The starting design was a nanobody that sat against the bacterial addiction module toxin RelE, mainly through its CDR2 and CDR3 loops. All structures and outcomes here were predicted computationally, and none was tested in the laboratory.

RelE sequence: MDVVLSKNATKQFNRLPKTEQSKIRKKLIILKEDPYSGKQLSGNLNGLFSFKTWPFRIIYEINKKKKRVEVSKIAHRQGAYRN

Starting nanobody: QVQLVESGGGPVEAGGSLRLSCAASGRNLDKIDIAWFRQAPGKEREFLSVLYWSIDLTSIADSVKGRFTMSRDPAKITVYLQMNGLKPEDTAVYYCAAATPDDGGNYSEPESFDDWGQGTQVTVSS

Structure prediction before any mutation:
Amino acid sequence: MDVVLSKNATKQFNRLPKTEQSKIRKKLIILKEDPYSGKQLSGNLNGLFSFKTWPFRIIYEINKKKKRVEVSKIAHRQGAYRN
Amino acid sequence: QVQLVESGGGPVEAGGSLRLSCAASGRNLDKIDIAWFRQAPGKEREFLSVLYWSIDLTSIADSVKGRFTMSRDPAKITVYLQMNGLKPEDTAVYYCAAATPDDGGNYSEPESFDDWGQGTQVTVSS
């Protein structure tokens, strides 16, 4: 399944140290092959998924109509679920 | 400001292949993402693909998946669009576009891009 990132998620990626970027890149590749690898969220975050790469989270949704993973946030776990 | 120059367009028979190039020049080239769009006569610009430069990841629109691939040459700050199995409906002007990641928008929207090339014509005959 194709993986797309929002401009905000890409900006968040670019601000990370190179070592963290490498780990997150590997996780993004995993999402291409298995979109359901992350944990499905509930409540006011219903419909979103979280893929862990400590201490960061990749927040995404699965768009079945467009057959793609849509990454909206790559953030520290303490702020990943806000907004 | 980024300058973009497309090349590699032209006439091609149905079922054929073309490789488009987009050469980028300017400042902060390691901080931009580059996309391909196309615009057929009388239609709006259609998103085809994006390369997230720092991530080294590409995304491709479902409508051309399996036929089109995007790649890069990091030494030249050049991206390519390899187009295989071309059909008459692929006839369009092909544009590359560049954006700096920021807080808004997504890469499937033309409004999200700061700089555009002049375009290269692809004409697929049946």
């Amino acid at each position: 399944m194709d993986v797309v990132l929002s401009k905000n998620a890409t900006k968040q990626f670019n601000r990370l140290p190179k070592t963290e970027q490498s780990k997150i890149r590997k996780k993004l590749i995993i999402l291409k092959e298995d979109p359901y690898s992350g944990k499905q969220l509930s409540g006011n975050l219903n419909g979103l998924f979280s893929f862990k790469t400590w201490p960061f989270r990749i927040i995404y949704e699965i768009n079945k109509k467009k057959k793609r993973v849509e990454v909206s946030k790559i953030a520290h776990r303490q702020g990943a679920y806000r907004n | 400001q980024v300058q973009l120059v497309e090349s590699g367009g032209g006439p091609v028979e149905a079922g054929g292949s073309l490789r488009l190039s987009c050469a980028a020049s300017g400042r902060n080239l390691d901080k931009i993402d580059i996309a391909w769009f196309r615009q057929a006569p009388g239609k709006e610009r259609e998103f085809l693909s994006v390369l997230y430069w720092s991530i080294d990841l590409t995304s491709i629109a479902d409508s051309v998946k399996g036929r089109f691939t995007m790649s890069r040459d990091p030494a030249k700050i050049t991206v390519y669009l390899q187009m295989n199995g071309l059909k008459p409906e692929d006839t369009a002007v092909y544009y590359c576009a560049a954006a700096t990641p920021d807080d808004g928008g997504n890469y499937s929207e033309p409004e999200s891009f700061d700089d555009w090339g002049q375009g290269t014509q692809v004409t697929v005959s049946s």

Numbering runs sequentially along each chain, without an antibody scheme. In CDR2, Tyr52, Ile55 and Leu57 covered a hydrophobic patch formed by the target's Val3, Val4, Leu5 and Phe13, while Asp56 paired with target Arg25. CDR3 lay against a target helix, where binder Asp102 and Asp103 formed salt bridges with Lys7 and Lys11, respectively. Each variant was compared with its parent sequence, the best design up to that point.

## Position 105

Binder glycine 105, whose backbone hydrogen-bonded to that of target Lys7, was mutated to glutamine. Predicted binding was weaker, and the mutation was dropped. The variant could not be placed reliably on RelE; such a close backbone approach may leave little room for a side chain.

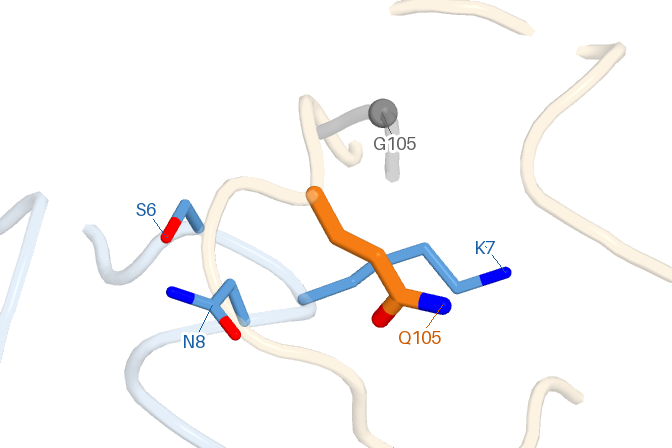
Glycine 105 (gray) to glutamine (orange), overlaid on the parent pose, with target Ser6, Lys7 and Asn8 in blue. Throughout, dashed lines are the polar contacts of just the one model drawn; the description keeps to bonds found in a majority of the models.

## Position 106

Asparagine 106 in CDR3 had no consistent target contact and was changed to phenylalanine. This was predicted to improve binding greatly, and the variant became the parent sequence. The ring lay against target Val4, Leu5, Ser6, Glu70 and Val71, probably burying surface that asparagine had left exposed. Nearby, binder Gly104 gained backbone hydrogen bonds to target Lys7 and Asn8.

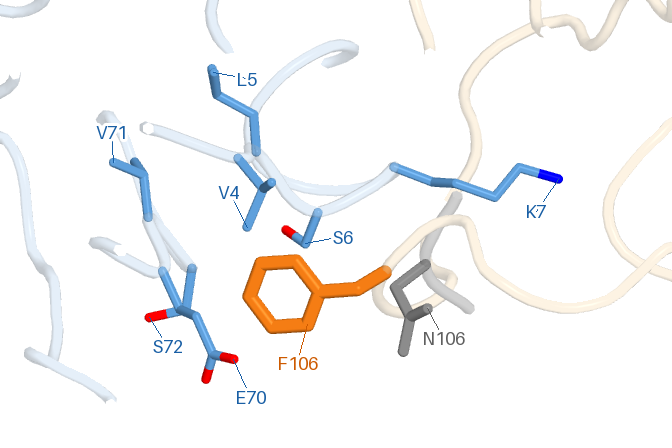
Asparagine 106 to phenylalanine, with target Val4, Leu5, Ser6, Glu70 and Val71.

## Positions 54 and 105

This variant combined serine 54 to tyrosine with glycine 105 to glutamate. The serine had hydrogen-bonded to target Asn14, and the glycine to the Lys7 backbone. The pair was computed to be highly unfavorable and was discarded. No dependable complex emerged. Losing Gly105 again may have mattered, but the two effects could not be separated.

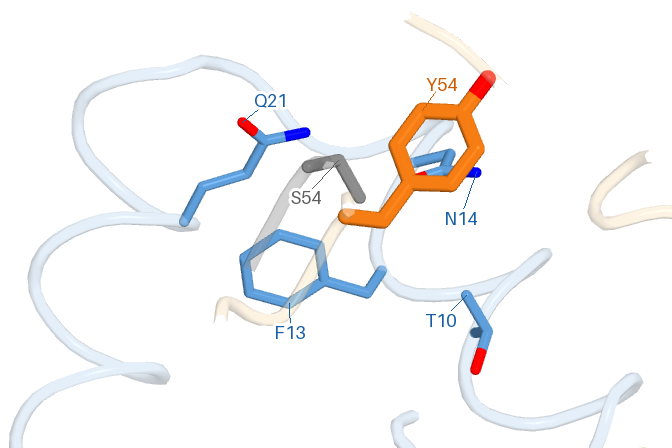
Serine 54 to tyrosine, overlaid on the parent pose near target Thr10, Phe13, Asn14 and Gln21.

## Position 107

Binder tyrosine 107, which rested against target Lys7, was mutated to tryptophan. Predicted binding was much weaker, so tyrosine stayed. The binding mode became uncertain, perhaps because the loop, with the sequence it then had, could not accommodate the larger ring.

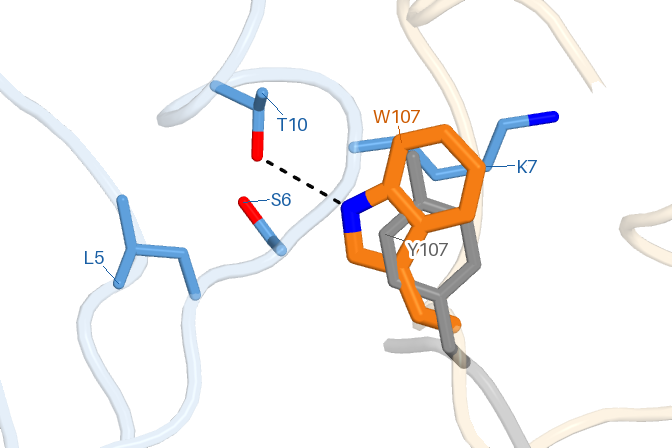
Tyrosine 107 to tryptophan, with target Leu5, Ser6, Lys7 and Thr10.

## Position 52

Tyrosine 52 in CDR2 was changed to histidine. It had touched target Val4 and Leu5 and hydrogen-bonded to the Leu5 backbone. The mutation was predicted to impair binding and was not kept. Histidine preserved those contacts, but binder Ile55 and Asp56 lost their bonds to target Arg25, including the salt bridge. New contacts from binder Ser54, Leu57 and Ser59 apparently did not compensate.

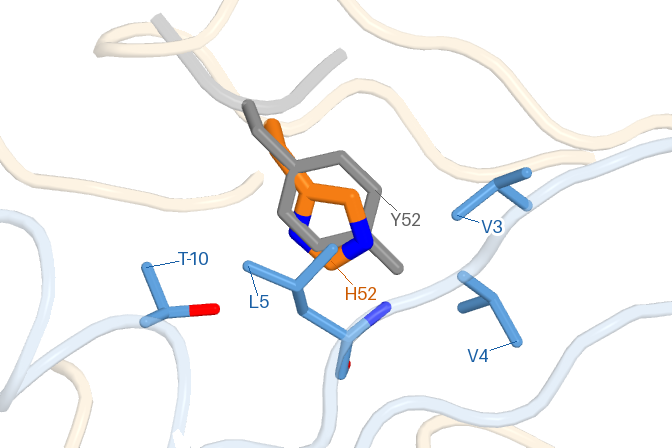
Tyrosine 52 to histidine, beside target Val3, Val4, Leu5 and Thr10.

## Position 31

In CDR1, lysine 31 only grazed target Asn14 and was mutated to asparagine. The change was predicted to be harmless but offered no gain, so the parent sequence stood. Asparagine was equally peripheral, which probably explains the tolerance, although binder Ile60 lost its backbone hydrogen bond to target Asp2.

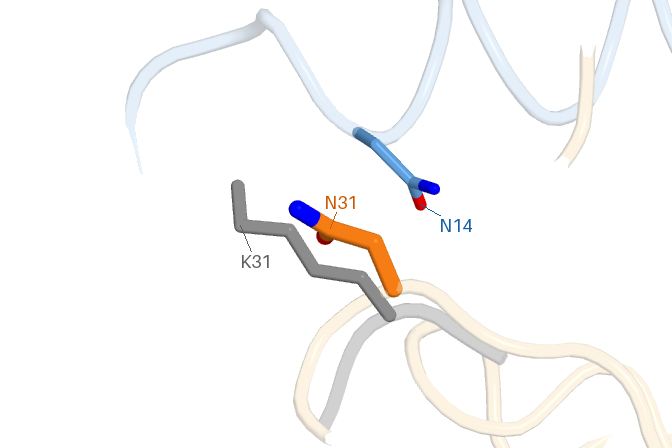
Lysine 31 to asparagine, near target Asn14.

## Position 52 again

Binder tyrosine 52, lying on target Val4 and Leu5, was next changed to leucine. This variant was predicted to bind far more weakly and was set aside. It had no well-defined placement. Leucine lacks the ring and hydrogen-bonding ability that tyrosine and histidine share, suggesting that hydrophobicity alone was insufficient here.

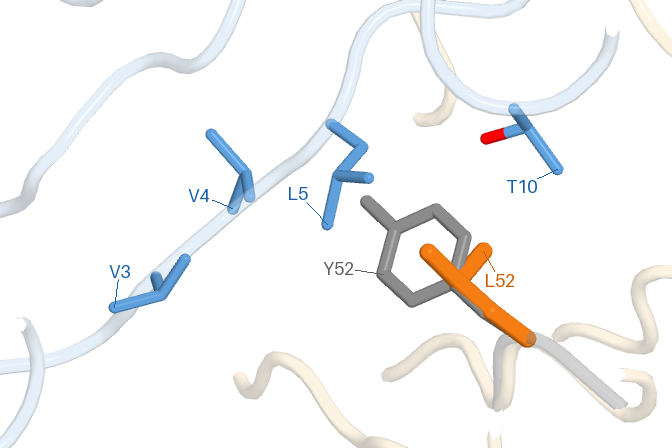
Tyrosine 52 to leucine, overlaid on the parent pose beside target Val3, Val4, Leu5 and Thr10.

## Position 55

Binder isoleucine 55 was shortened to valine. Its side chain had contacted target Leu5 and Phe13, and its backbone had bonded to Arg25. Predicted binding was essentially unchanged, and isoleucine was retained. Valine, also branched and hydrophobic, made the same contacts. Target Arg25 lost its bonds to binder Asp56 but gained one to the Ser54 backbone, possibly offsetting the loss.

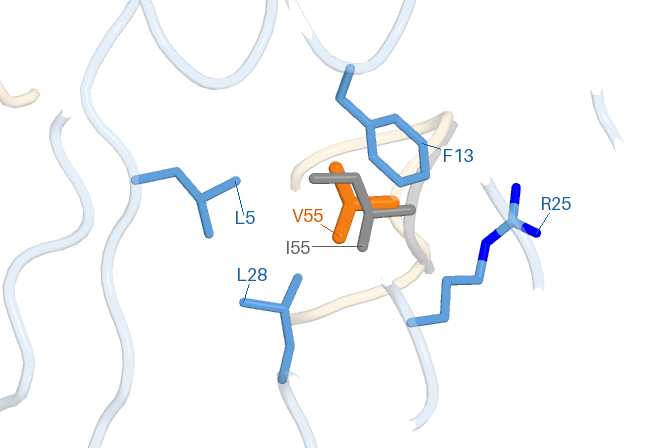
Isoleucine 55 to valine, with target Leu5, Phe13, Arg25 and Leu28.

## Position 104

Glycine 104 in CDR3, hydrogen-bonded to the backbones of target Lys7 and Asn8, was mutated to arginine. This was predicted to be very harmful, and glycine remained. No convincing complex formed. Arginine may have restricted the loop's turn while bringing positive charge close to the target's lysines.

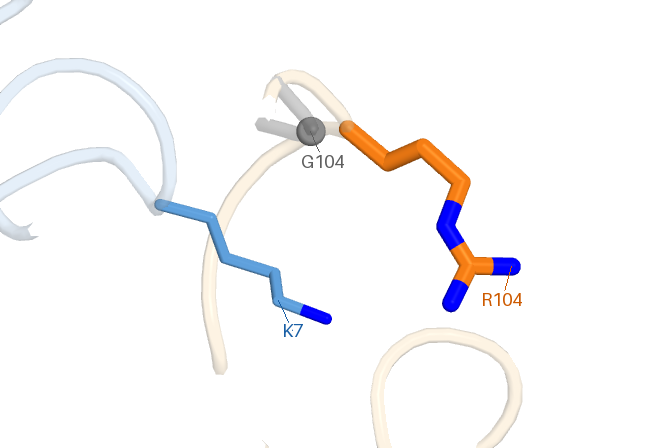
Glycine 104 to arginine, beside target Lys7.

## Position 107 again

Binder tyrosine 107, still against target Lys7, was changed to glutamine. The computed effect was strongly unfavorable, and the mutation was rejected. The nanobody's position was left unresolved. Glutamine probably could not replace the broad surface that a ring offers to the lysine's hydrocarbon chain.

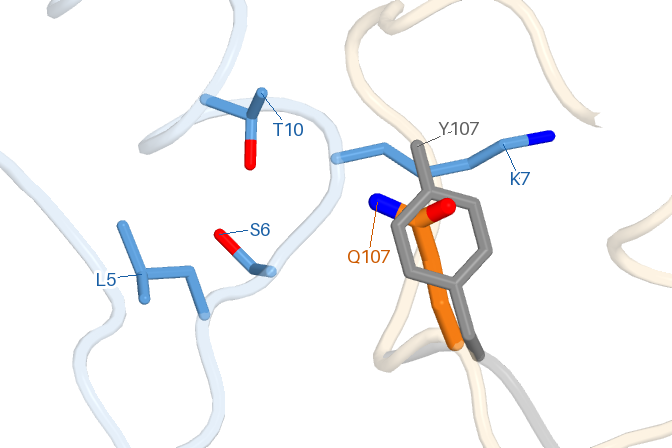
Tyrosine 107 to glutamine, with target Leu5, Ser6, Lys7 and Thr10.

## Position 102

Binder aspartate 102 was lengthened to glutamate. It had lain against target Lys7, forming a salt bridge, and had bonded to the Asn8 backbone. Predicted binding became much weaker, so aspartate was kept. The variant lacked a trustworthy pose. Since the charge was unchanged, side-chain length or an effect on loop shape probably mattered.

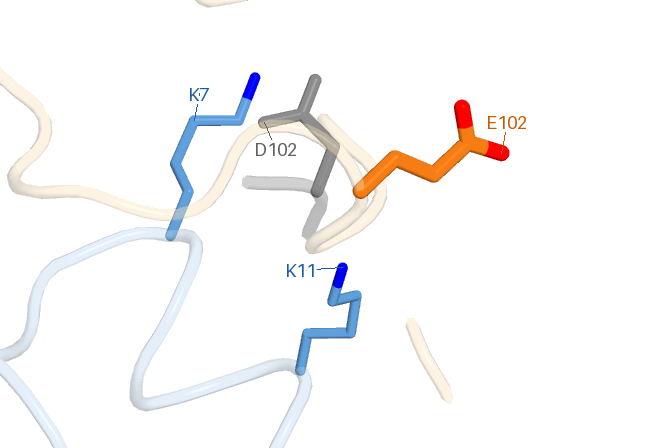
Aspartate 102 to glutamate, overlaid on the parent pose near target Lys7 and Lys11.

## Position 101

Proline 101 in CDR3, which sat on target Thr10 and Lys11, was mutated to alanine. This was predicted to impair binding severely and was not carried forward. The complex could not be modelled with confidence. Proline may have both covered the helix surface and stiffened the loop.

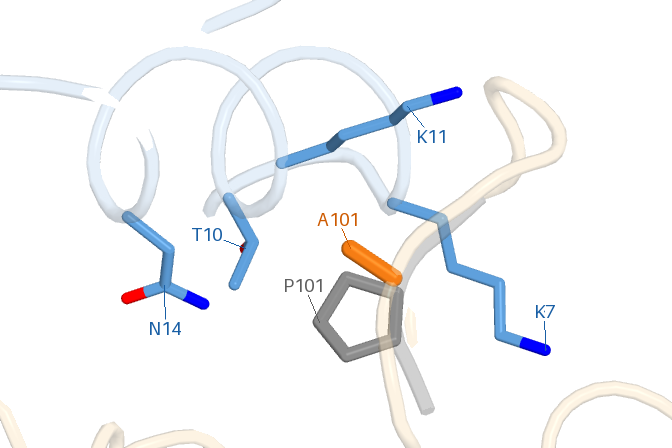
Proline 101 to alanine, with target Lys7, Thr10, Lys11 and Asn14.

## Position 108

Binder serine 108, which had no stable partner on RelE, was changed to valine. The variant was predicted to bind more tightly and became the parent sequence, carrying Phe106 with it. Valine reached target Val4 and Arg68, plausibly extending the nonpolar contact across the strands. Contacts in CDR2 also shifted: Leu57 traded target Val3 for Leu28, and Ser59 bonded to the Val3 backbone instead of Asp2.

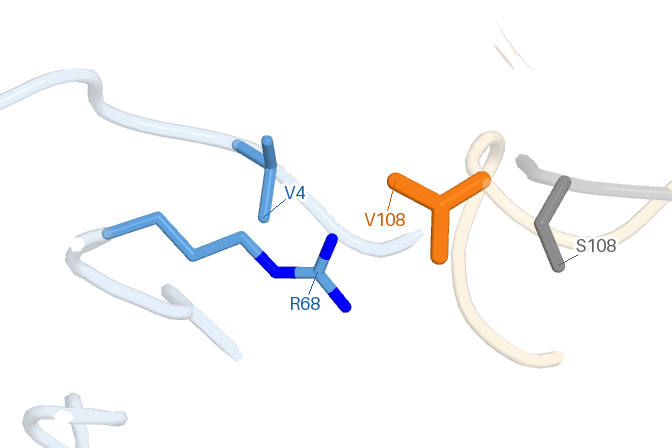
Serine 108 to valine, beside target Val4 and Arg68.

## Positions 57 and 102

Leucine 57 to tryptophan was paired with aspartate 102 to tyrosine. The leucine had touched target Leu28, while the aspartate had engaged Lys7 and the Asn8 backbone. Together they were predicted to be very harmful, and neither was kept. Tryptophan reached target Val3, Leu28, Ile29 and Lys32, but tyrosine retained only the backbone bond, and binder Gly104 lost its bond to Asn8. Losing the Lys7 salt bridge may have outweighed the added packing, though neither mutation was tested alone.

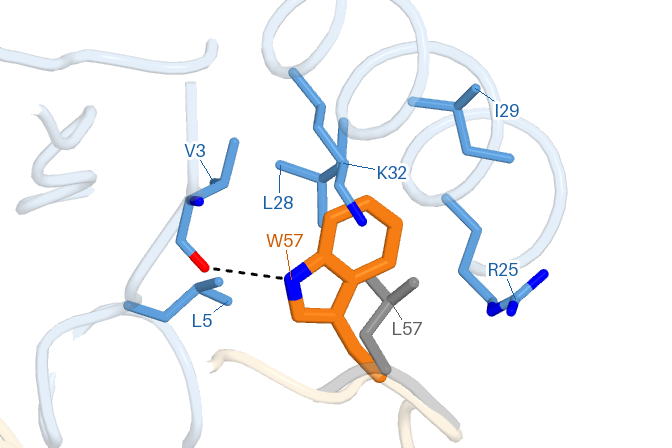
Leucine 57 to tryptophan, with target Val3, Leu28, Ile29 and Lys32.

## Positions 103 and 107

Aspartate 103 to glycine was combined with tyrosine 107 to tryptophan. The aspartate had formed a salt bridge with target Lys11, and the tyrosine had rested on Ser6 and Lys7. The combination was computed to be favorable and became the parent sequence.

Gly103 only brushed the target, whereas Trp107 contacted target Leu5, Lys7 and Thr10, hydrogen-bonding to Thr10 and the Leu5 backbone. Binder Asp102 took over the Lys11 salt bridge. Tryptophan alone had earlier been predicted to be very harmful, so its surroundings seem to have mattered. Glycine may have freed the loop to seat the ring, although Val108 had also arrived in the meantime.

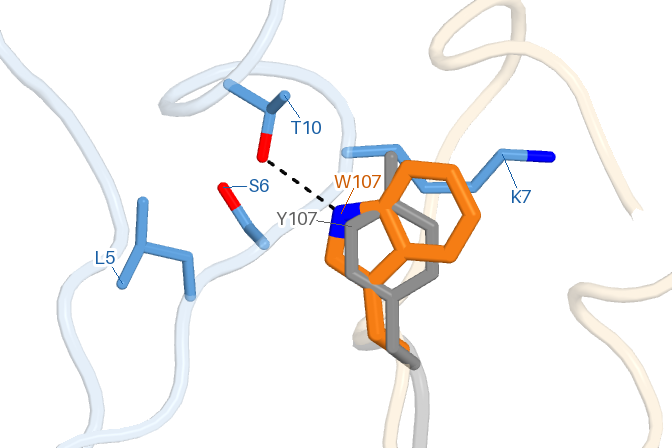
Tyrosine 107 to tryptophan, beside target Leu5, Ser6, Lys7 and Thr10.

## Position 108 again

Binder valine 108, in contact with target Val4 and Arg68, was mutated to glutamate. Predicted binding was far weaker, and valine stayed. No reliable arrangement was found. Although glutamate could in principle pair with arginine, this site seemed to suit nonpolar packing better.

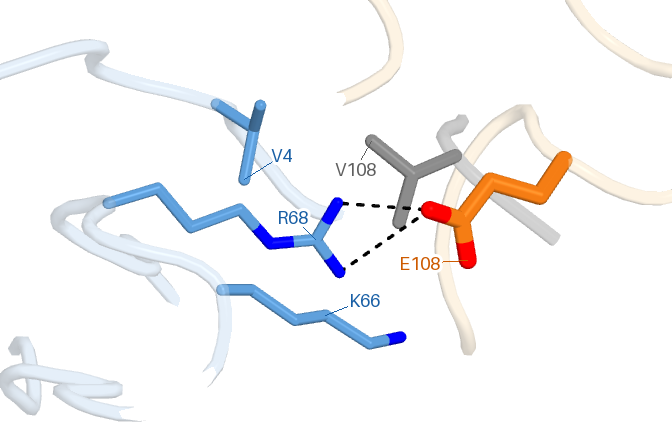
Valine 108 to glutamate, with target Val4, Lys66 and Arg68.

## What the predictions favored

The best design carried asparagine 106 to phenylalanine, serine 108 to valine, aspartate 103 to glycine and tyrosine 107 to tryptophan. It was predicted to bind far more tightly than the starting nanobody, with a confidently modelled interface.

Final nanobody: QVQLVESGGGPVEAGGSLRLSCAASGRNLDKIDIAWFRQAPGKEREFLSVLYWSIDLTSIADSVKGRFTMSRDPAKITVYLQMNGLKPEDTAVYYCAAATPDGGGFWVEPESFDDWGQGTQVTVSS

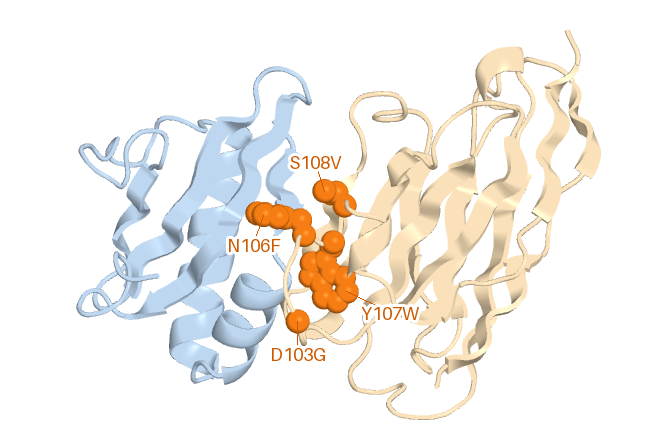
The whole final complex, with RelE in pale blue, the nanobody in pale orange and the mutated side chains as orange spheres.

Against this target, the predictions favored a CDR3 that covered RelE's strands with hydrophobic side chains: an aromatic ring at binder position 106 and a small branched residue at 108. Position 107 favored an aromatic residue, with tryptophan helpful only alongside Gly103 and Val108. Against the target helix, the preferred residues were proline at 101, a short acidic side chain at 102, and glycines at 104 and 105.

In CDR2, the predictions favored tyrosine at 52, bonded to the target's Leu5 backbone, and accepted either isoleucine or valine at 55 against target Phe13. They argued against replacing the loop glycines with long side chains, removing the rings at 52, 101 or 107, enlarging Asp102, or putting a negative charge at 108.